A nanobody facing a helical surface

One acidic side chain, an aspartate, stands at the edge of a target surface otherwise made of greasy and uncharged polar residues. The target is a NIPSNAP family protein from Bowmanella denitrificans, and the binder is a nanobody, numbered sequentially along its chain. Every structure and every outcome here comes from a computer model; none has been measured in the laboratory.

Target sequence: MTITCFIRYRLDPAKLDSFRLYAQNWAQIIPACGGQLVGYFLPYEGCNVEGFGLISFASLAEYEAYRQRLKQDPAAKQNFKFAQQEGFILAEYRTFLEAEAQSYLSLVSAGQANDCRHL

Starting nanobody sequence: QVQLVESGGSLVQPGGSLRLSCAASGRSLSGFIMGWFRQAPGKEREFVAAINGGGGSTNYADSAKGRFTLSRDNTKNTVYLQMNSLKPDDTAVYYCAAVLPLPKYTEADDYIYWGQGTQVTVSS

The predicted pose of the binder on its target:
């Protein structure tokens, strides 16, 4: 069973460039701490104050172990400090959802074919 | 448990060259800014050079411009500092460091991972 941590961010629209850096940094940190990052999503059209981050786990127990690794990871601490200092996140809401397995289309083995994908 | 291990420091004559290496382990740092700092006896640690995670952009302290070249090898998780035209003033312990790609990266306090250092001595 796959669960997805669905994070909704309320953002300061004057600081979206800082949120972009924040999201880019999570792309490296989250996998190193055991999370399967689905992606980060920034405001584009319509609402200009909402961003999203989606991270999948096999269970809530794995999510909790992941949270403990984040607390100890120097890069995670640095990214959290960046967010605290810059103040671009005004609020953060988390919902844990069950991924419906037949509709969950992931990038299977995407990391192993990087050179071929840059054609 | 990220580790950075510097190597290649030695004694060289003025005008000589050295290549320092910094091998990372524990995780890939390919997305991190990698930097070099140095500390001479009795002085504070100072910025030497940094290279972005993509490897296409470098920043050099004034004392290093034109003499030092920073590069990285993604297949070896390693960065290199080629030091040419070495002067006695370059004598120091050289430290490799890593930081997330944030706007500030030229101060030692900006960096979150550090190596133990390698000694470079330039004297006759």
């Amino acid at each position: 069973m796959t669960i997805t941590c669905f994070i909704r961010y309320r953002l300061d629209p004057a600081k979206l460039d800082s949120f972009r850096l924040y999201a880019q940094n999570w792309a490296q940190i989250i996998p190193a701490c055991g999370g399967q990052l689905v992606g980060y999503f920034l405001p584009y059209e319509g609402c200009n104050v909402e961003g999203f981050g989606l991270i999948s786990f096999a269970s809530l127990a794995e999510y909790e172990a992941y949270r403990q690794r984040l607390k100890q990871d120097p890069a995670a601490k640095q990214n959290f400090k960046f967010a605290q200092q810059e103040g671009f996140i005004l609020a953060e809401y988390r919902t844990f959802l069950e991924a419906e397995a037949q509709s969950y289309l992931s990038l299977v083995s995407a990391g192993q074919a990087n050179d071929c994908r840059h054609l | 448990q990220v580790q950075l291990v510097e190597s290649g420091g030695s004694l060289v004559q003025p005008g000589g060259s050295l290549r320092l290496s910094c091998a990372a382990s524990g995780r890939s740092l390919s997305g991190f800014i990698m930097g070099w700092f140095r500390q001479a006896p009795g002085k504070e640690r100072e910025f030497v050079a940094a290279i972005n995670g993509g490897g296409g952009s470098t920043n050099y302290a004034d004392s290093a411009k034109g003499r030092f070249t920073l590069s990285r090898d993604n297949t070896k998780n390693t960065v290199y500092l080629q030091m040419n035209s070495l002067k006695p003033d370059d004598t120091a312990v050289y430290y490799c460091a890593a930081v997330l790609p944030l706007p500030k990266y030229t101060e030692a306090d900006d960096y979150i991972y550090w190596g133990q250092g390698t000694q470079v001595t330039v004297s006759s």

The aspartate is the target's Asp73. Beside it, helices present Leu21, Asn25, Gln28, Ile29, Ala32, Pro74, Ala75, Gln78 and Phe82. In the starting design, Arg27 in the binder's first loop forms a salt bridge with Asp73, while the third loop, from Leu100 to Tyr113, covers much of the rest. Each trial changes the working design, meaning the best one so far.

Trial 1. What happens to binding with isoleucine in place of Val99 and lysine in place of Pro101, both in the binder's third loop?

Prediction: it likely goes up, and this variant becomes the working design. Pro101 only rested against the target's Asn25; Lys101 makes a backbone hydrogen bond to it. Residue 99 stays at the fringe, near Gln78. The binder's Pro103 gains contact with Phe82, though Gly31 and Phe32 lose their contacts with Gln28. The new polar link may help, but the two substitutions are not separated.

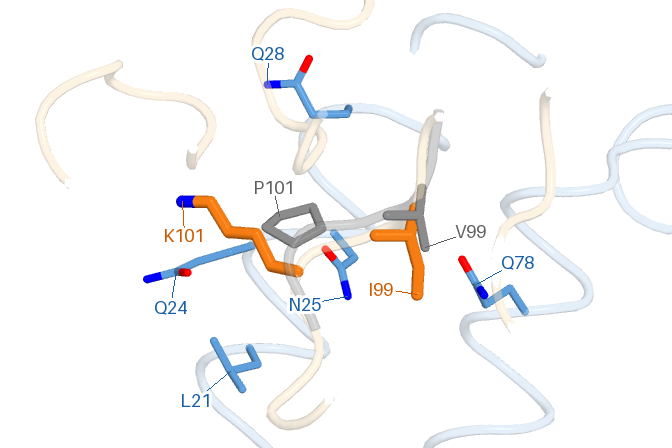
Isoleucine in place of Val99 and lysine in place of Pro101, with old side chains gray, new ones orange and the target's Leu21, Gln24, Asn25, Gln28 and Gln78 blue. These views use one predicted model apiece and draw its polar contacts as dashes; the text counts only contacts that most of the models share.

Trial 2. What do histidine in place of Leu100, asparagine in place of Pro103 and glutamine in place of Asp110 do to the interaction with the target?

Prediction: they loosen it severely, and the working design stays. Leu100 had lain against Asn25, Ile29, Ala75, Gln78 and Asn79, Pro103 against Leu21 and Phe82, and both Leu100 and Asp110 had backbone hydrogen bonds to Gln78. The model finds no dependable placement for the variant. Trading two nonpolar side chains for polar ones probably suits the greasy patches poorly, but the shares of blame are unknown.

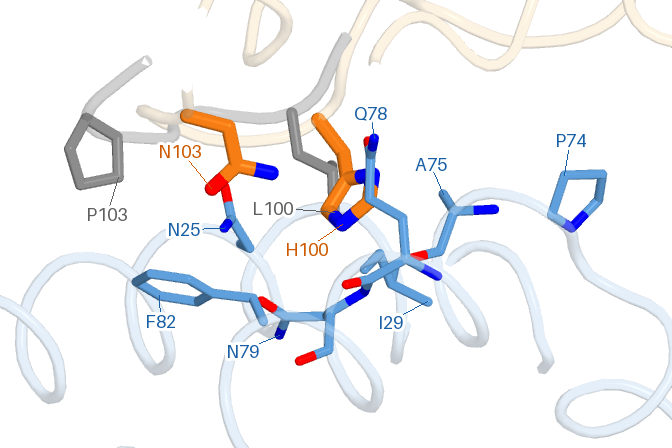
Histidine in place of Leu100 and asparagine in place of Pro103, laid onto the earlier pose, with the target's Asn25, Ile29, Pro74, Ala75, Gln78, Asn79 and Phe82.

Trial 3. True or false: glutamine in place of Leu102 alone would outperform the working design in binding the target?

Prediction: false, it would underperform, and the working design stays. Leu102 touches the target's Gln78 and Phe82; Gln102 keeps only Phe82. A polar amide is likely a weaker partner than leucine for that aromatic ring.

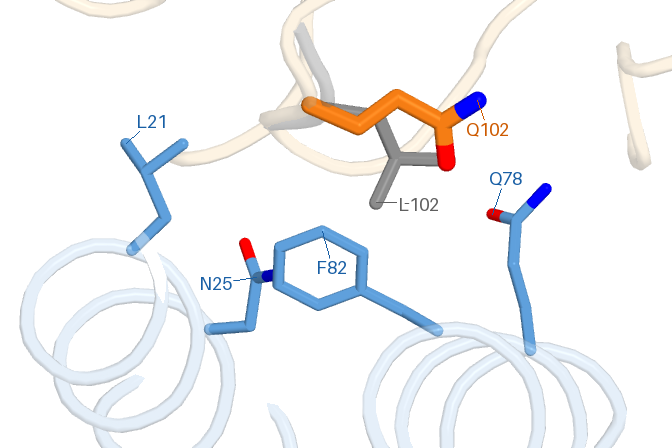
Glutamine in place of Leu102, with the target's Leu21, Asn25, Gln78 and Phe82.

Trial 4. True or false: with arginine in place of Leu102, the binder no longer binds the target as well as the working design?

Prediction: true, it binds less well, and the substitution is dropped. Arg102 still reaches Phe82 and adds a hydrogen bond to the target's Gln85, but contact with Gln78 goes. The new bond apparently does not repay the loss of a compact, nonpolar side chain.

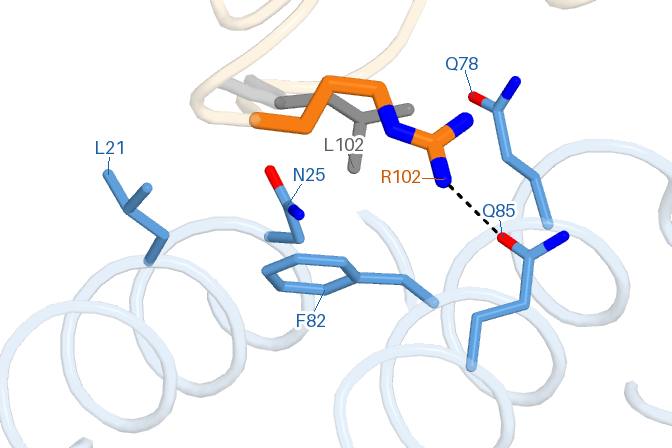
Arginine in place of Leu102, with the target's Leu21, Asn25, Gln78, Phe82 and Gln85.

Trial 5. What do serine in place of Lys101, tryptophan in place of Pro103 and tryptophan in place of Ile112 do to the binder's affinity for the target?

Prediction: they lower it greatly, and the working design stays. Lys101 had its backbone bond to Asn25, Pro103 its contacts with Leu21 and Phe82, and Ile112 its contacts with Pro74, Ala75 and Gln78. No reliable pose replaces them. Two bulky tryptophans may be too large for the space, though the trio cannot be untangled.

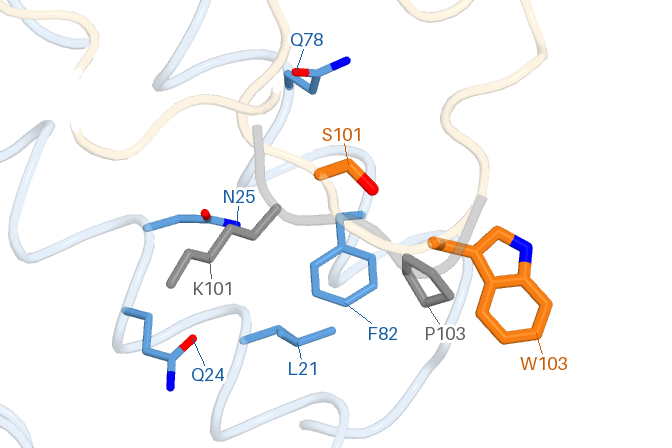
Tryptophan in place of Pro103 and serine in place of Lys101, laid onto the earlier pose, with the target's Leu21, Gln24, Asn25, Gln78 and Phe82.

Trial 6. Which is expected to bind the target more tightly: the working design, or the variant with asparagine in place of Ser30 and threonine in place of Leu102?

Prediction: the working design, by a wide margin, so it stays. Ser30 only grazed Gln28, and Asn30 has no lasting contact. Thr102 loses both Gln78 and Phe82, and neighboring Pro103 lets go of Leu21. Threonine is smaller and more polar than leucine, which probably contributes, though the pair was tried together.

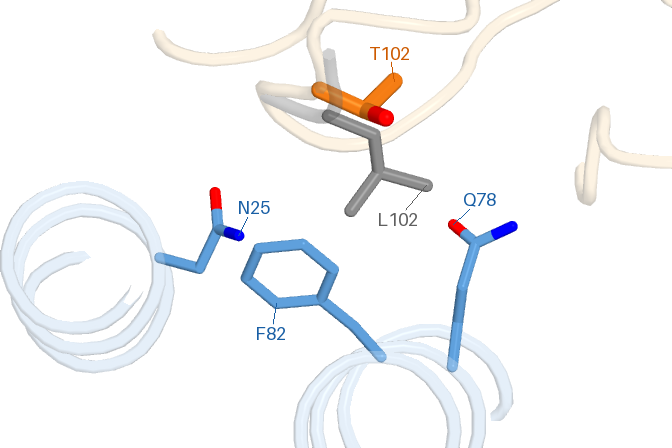
Threonine in place of Leu102, with the target's Asn25, Gln78 and Phe82.

Trial 7. What happens to binding with arginine in place of Ser28, isoleucine in place of Leu29 and threonine in place of Leu100?

Prediction: it likely goes up, and the variant becomes the working design. Thr100 gives up Asn25, Ile29 and Asn79 but keeps Ala75, Gln78 and the backbone bond to Gln78, and its side chain adds a second hydrogen bond there. Arg27 gains Ala32, while the binder's Phe32 loses Ala75. Residues 28 and 29 have no steady contact before or after. A polar side chain facing polar Gln78 may help, but the trio shares the credit.

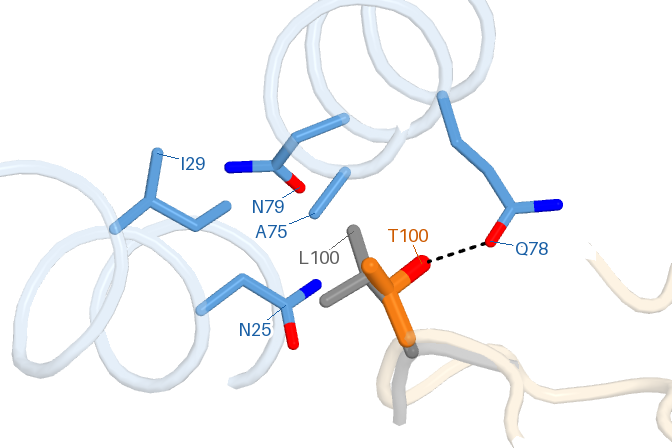
Threonine in place of Leu100, with the target's Asn25, Ile29, Ala75, Gln78 and Asn79.

Trial 8. What do isoleucine in place of Arg27 and glutamate in place of Gly31 do to the interaction with the target?

Prediction: they loosen it greatly, and the working design stays. Arg27 had its salt bridge with Asp73 and its contact with Ala32; Ile27 merely brushes Gln28. Glu31 now lies against Gln28, and Phe32 gains Gln28 and Ala75. These gains do not compensate, plausibly because uncharged isoleucine leaves Asp73 without its partner.

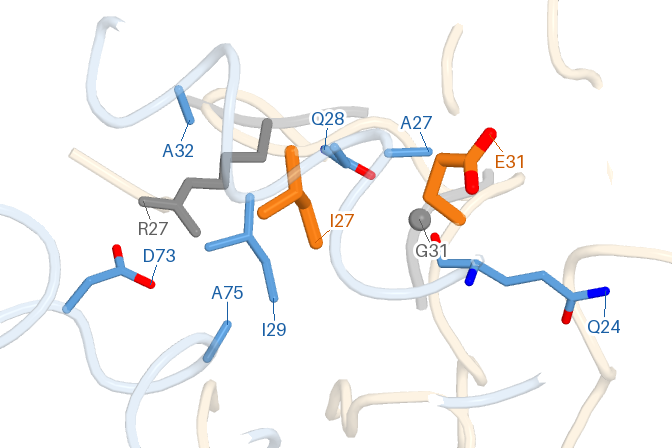
Isoleucine in place of Arg27 and glutamate in place of Gly31, with the target's Gln24, Ala27, Gln28, Ile29, Ala32, Asp73 and Ala75.

Trial 9. True or false: arginine in place of Leu102 together with glycine in place of Tyr113 would outperform the working design?

Prediction: false, it would fall far short, and the working design stays. Leu102 had covered Gln78 and Phe82, and Tyr113 had covered Pro74. The variant has no trustworthy pose. Arginine at 102 was already unfavorable alone in an earlier background; glycine, having no side chain, may add to the damage.

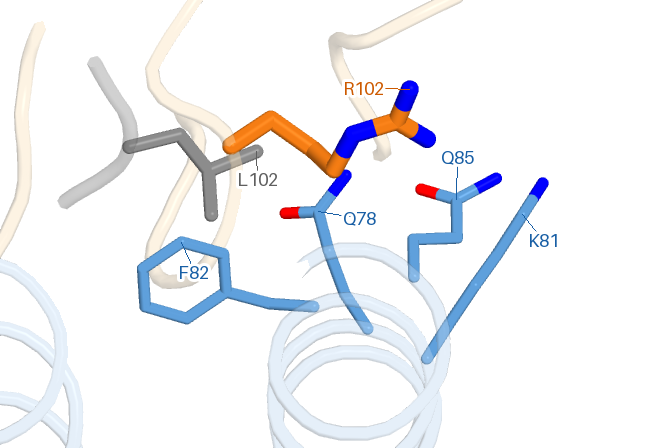
Arginine in place of Leu102, laid onto the earlier pose, with the target's Gln78, Lys81, Phe82 and Gln85.

Trial 10. True or false: with serine in place of Arg27 and valine in place of Leu102, the binder no longer binds the target as well as the working design?

Prediction: true, it binds far less well, and both substitutions are dropped. Ser27 makes a hydrogen bond to Gln28 but loses Ala32 and the salt bridge with Asp73. Val102 keeps Phe82 and loses Gln78. Arg28 gains contact and a backbone hydrogen bond at Gln28. Losing the charge pairing is a likely cost, though shortening residue 102 may matter too.

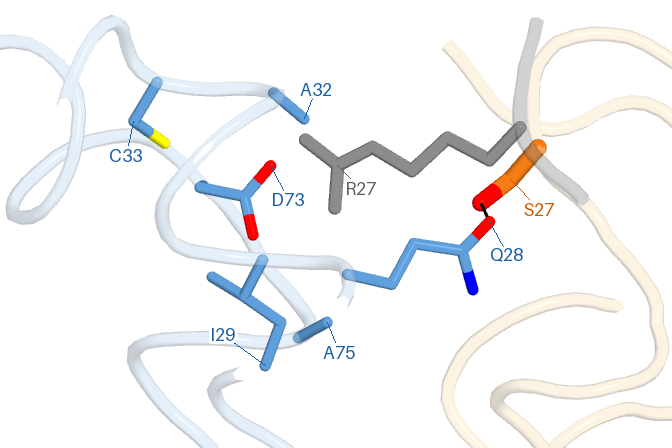
Serine in place of Arg27, with the target's Gln28, Ile29, Ala32, Cys33, Asp73 and Ala75.

Trial 11. What do glycine in place of Lys101 and histidine in place of Ile112 do to the binder's affinity for the target?

Prediction: they lower it greatly, and the working design stays. The contacts at stake are Lys101's backbone bond to Asn25 and Ile112's cover over Pro74, Ala75 and Gln78. The new arrangement is unresolved. Histidine is more polar than isoleucine, perhaps a poor exchange beside Pro74 and Ala75, but glycine could be equally to blame.

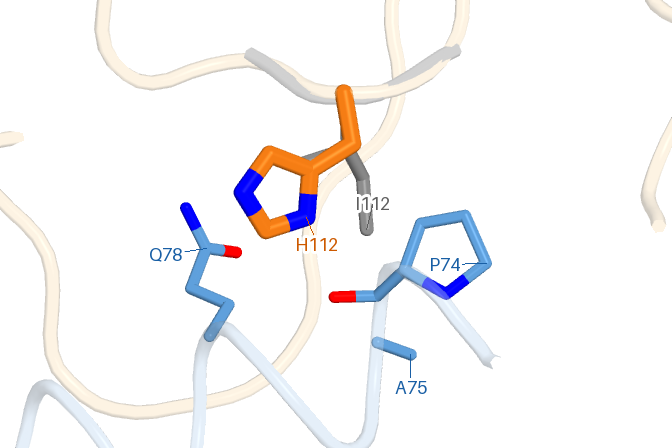
Histidine in place of Ile112, laid onto the earlier pose, with the target's Pro74, Ala75 and Gln78.

Trial 12. Which is expected to bind the target more tightly: the working design, or the variant with tyrosine in place of Ser30 and serine in place of Lys101?

Prediction: the working design, by far, and it stays. Ser30 sits lightly near Gln28, and Lys101 holds Asn25 through its backbone. The variant's pose is too uncertain to read. Tyrosine's bulk may be hard to fit, but the two changes are not separated.

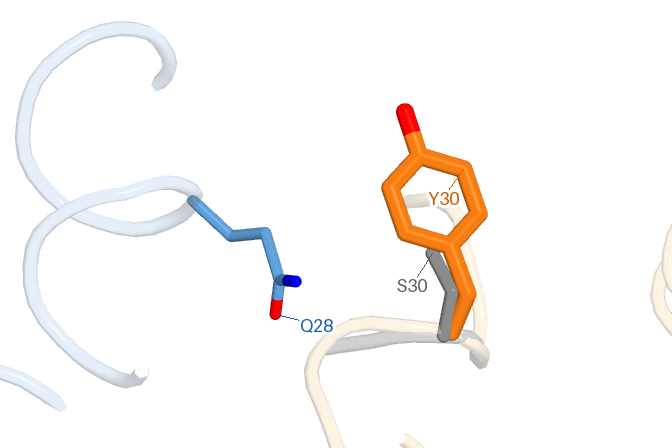
Tyrosine in place of Ser30, laid onto the earlier pose, with the target's Gln28.

Trial 13. What happens to binding with threonine in place of Gly55, in the binder's second loop?

Prediction: it likely goes up, and the variant becomes the working design. Neither Gly55 nor Thr55 touches the target steadily. Elsewhere, Arg27 gains contact with Gln28, and Arg28 gains a backbone hydrogen bond to it. Any effect of residue 55 would have to be indirect, and the contacts do not show how it arises.

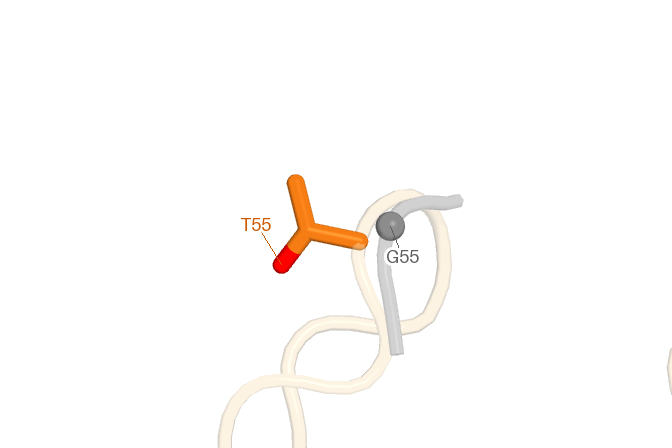
Threonine in place of Gly55, with no target residue close enough to be drawn.

Trial 14. What do glutamate in place of Asp110, tryptophan in place of Ile112 and isoleucine in place of Tyr113 do to the interaction with the target?

Prediction: they loosen it drastically, and the working design stays. Asp110 had a backbone hydrogen bond to Gln78, Ile112 touched Pro74, Ala75 and Gln78, and Tyr113 lay against Pro74. None of the replacements is confidently placed. The large change in size at 112 is one possible cause among three.

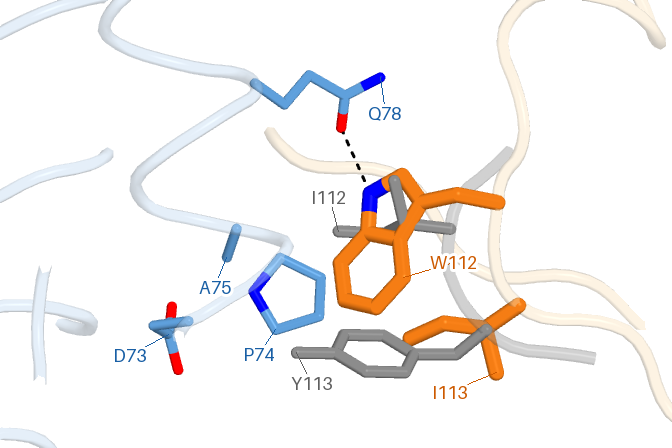
Tryptophan in place of Ile112 and isoleucine in place of Tyr113, with the target's Asp73, Pro74, Ala75 and Gln78.

Trial 15. True or false: leucine in place of Ile99 alone would outperform the working design?

Prediction: false, it would underperform, and isoleucine stays. Both side chains only skim Gln78, so the contacts do not explain the drop. The two are equally greasy and equal in size, differing in shape.

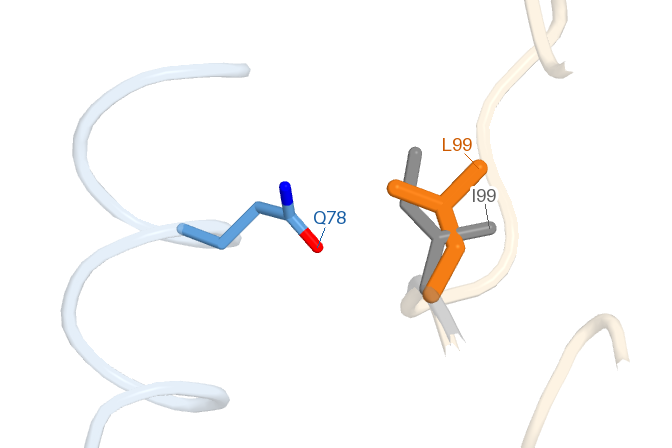
Leucine in place of Ile99, with the target's Gln78.

Trial 16. True or false: with phenylalanine in place of both Arg27 and Thr100, the binder no longer binds the target as well as the working design?

Prediction: true, it binds far less well, and the working design stays. Arg27 had contacts with Gln28 and Ala32 plus the salt bridge with Asp73; Thr100 had Ala75 and its two hydrogen bonds to Gln78. The variant's pose is unreliable. Phenylalanine cannot pair with Asp73's charge, a probable part of the loss.

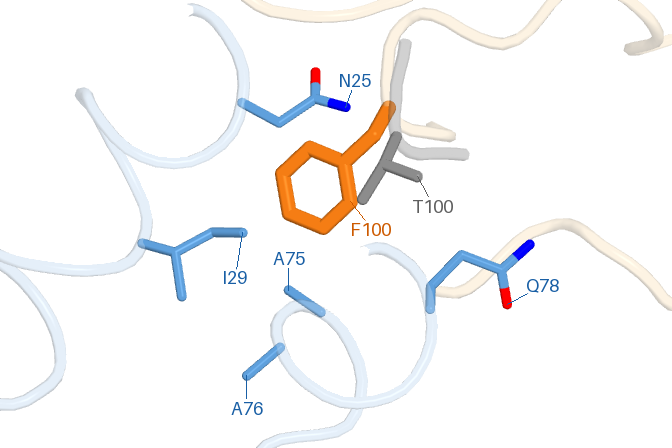
Phenylalanine in place of Thr100, with the target's Asn25, Ile29, Ala75, Ala76 and Gln78.

Trial 17. What does asparagine in place of Gly31 alone do to the binder's affinity for the target?

Prediction: it lowers it greatly, and glycine stays. Gly31 makes only light contact with Asn25 and Gln28, and Asn31 cannot be placed with confidence. A side chain where there was none may crowd this spot.

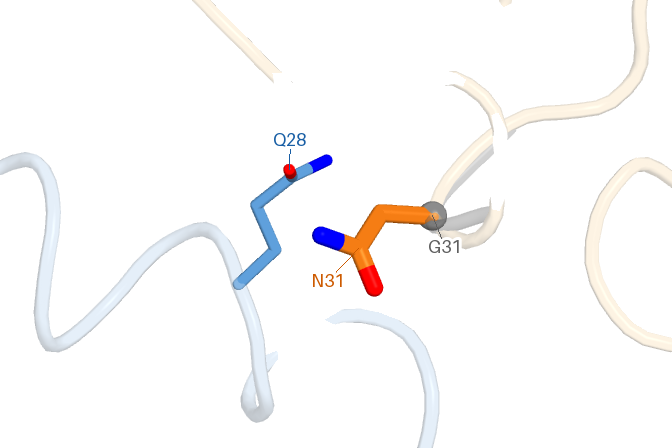
Asparagine in place of Gly31, laid onto the earlier pose, with the target's Gln28.

The best design overall is the working design set in trial 13. It carries Arg28, Ile29, Thr55, Ile99, Thr100 and Lys101, and is predicted to bind far better than the starting nanobody.

Best design sequence: QVQLVESGGSLVQPGGSLRLSCAASGRRISGFIMGWFRQAPGKEREFVAAINGGTGSTNYADSAKGRFTLSRDNTKNTVYLQMNSLKPDDTAVYYCAAITKLPKYTEADDYIYWGQGTQVTVSS

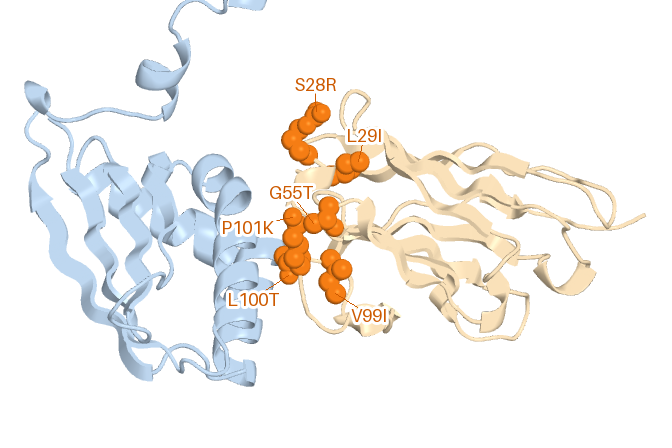
The whole complex, target pale blue and binder pale orange, with the side chains that differ from the start as orange spheres.

What does this target want from a binder? The predictions favor a positive charge at binder position 27, facing the target's Asp73: isoleucine, serine and phenylalanine there all came with large losses, though always beside another substitution. They favor leucine at 102 against Gln78 and Phe82. Glutamine and arginine were each worse alone, and threonine and valine did badly in pairs.

Around these, compact Pro103 suits Leu21 and Phe82, Ile112 suits Pro74, Ala75 and Gln78, and Tyr113 covers Pro74. Asp110 and Lys101 contribute backbone hydrogen bonds, to Gln78 and Asn25. Every replacement tried at these five positions after lysine arrived at 101 failed, but only in combinations, so the evidence for each is shared. At 100, a small side chain able to hydrogen-bond with Gln78 is favored, with the same caution.

Three single substitutions speak more clearly: keep glycine at 31, isoleucine rather than leucine at 99, and threonine at 55, even though contacts do not explain the last two. The predictions advise against removing the charge at 27, putting polar side chains at 102, or rebuilding several contact positions of the third loop at once.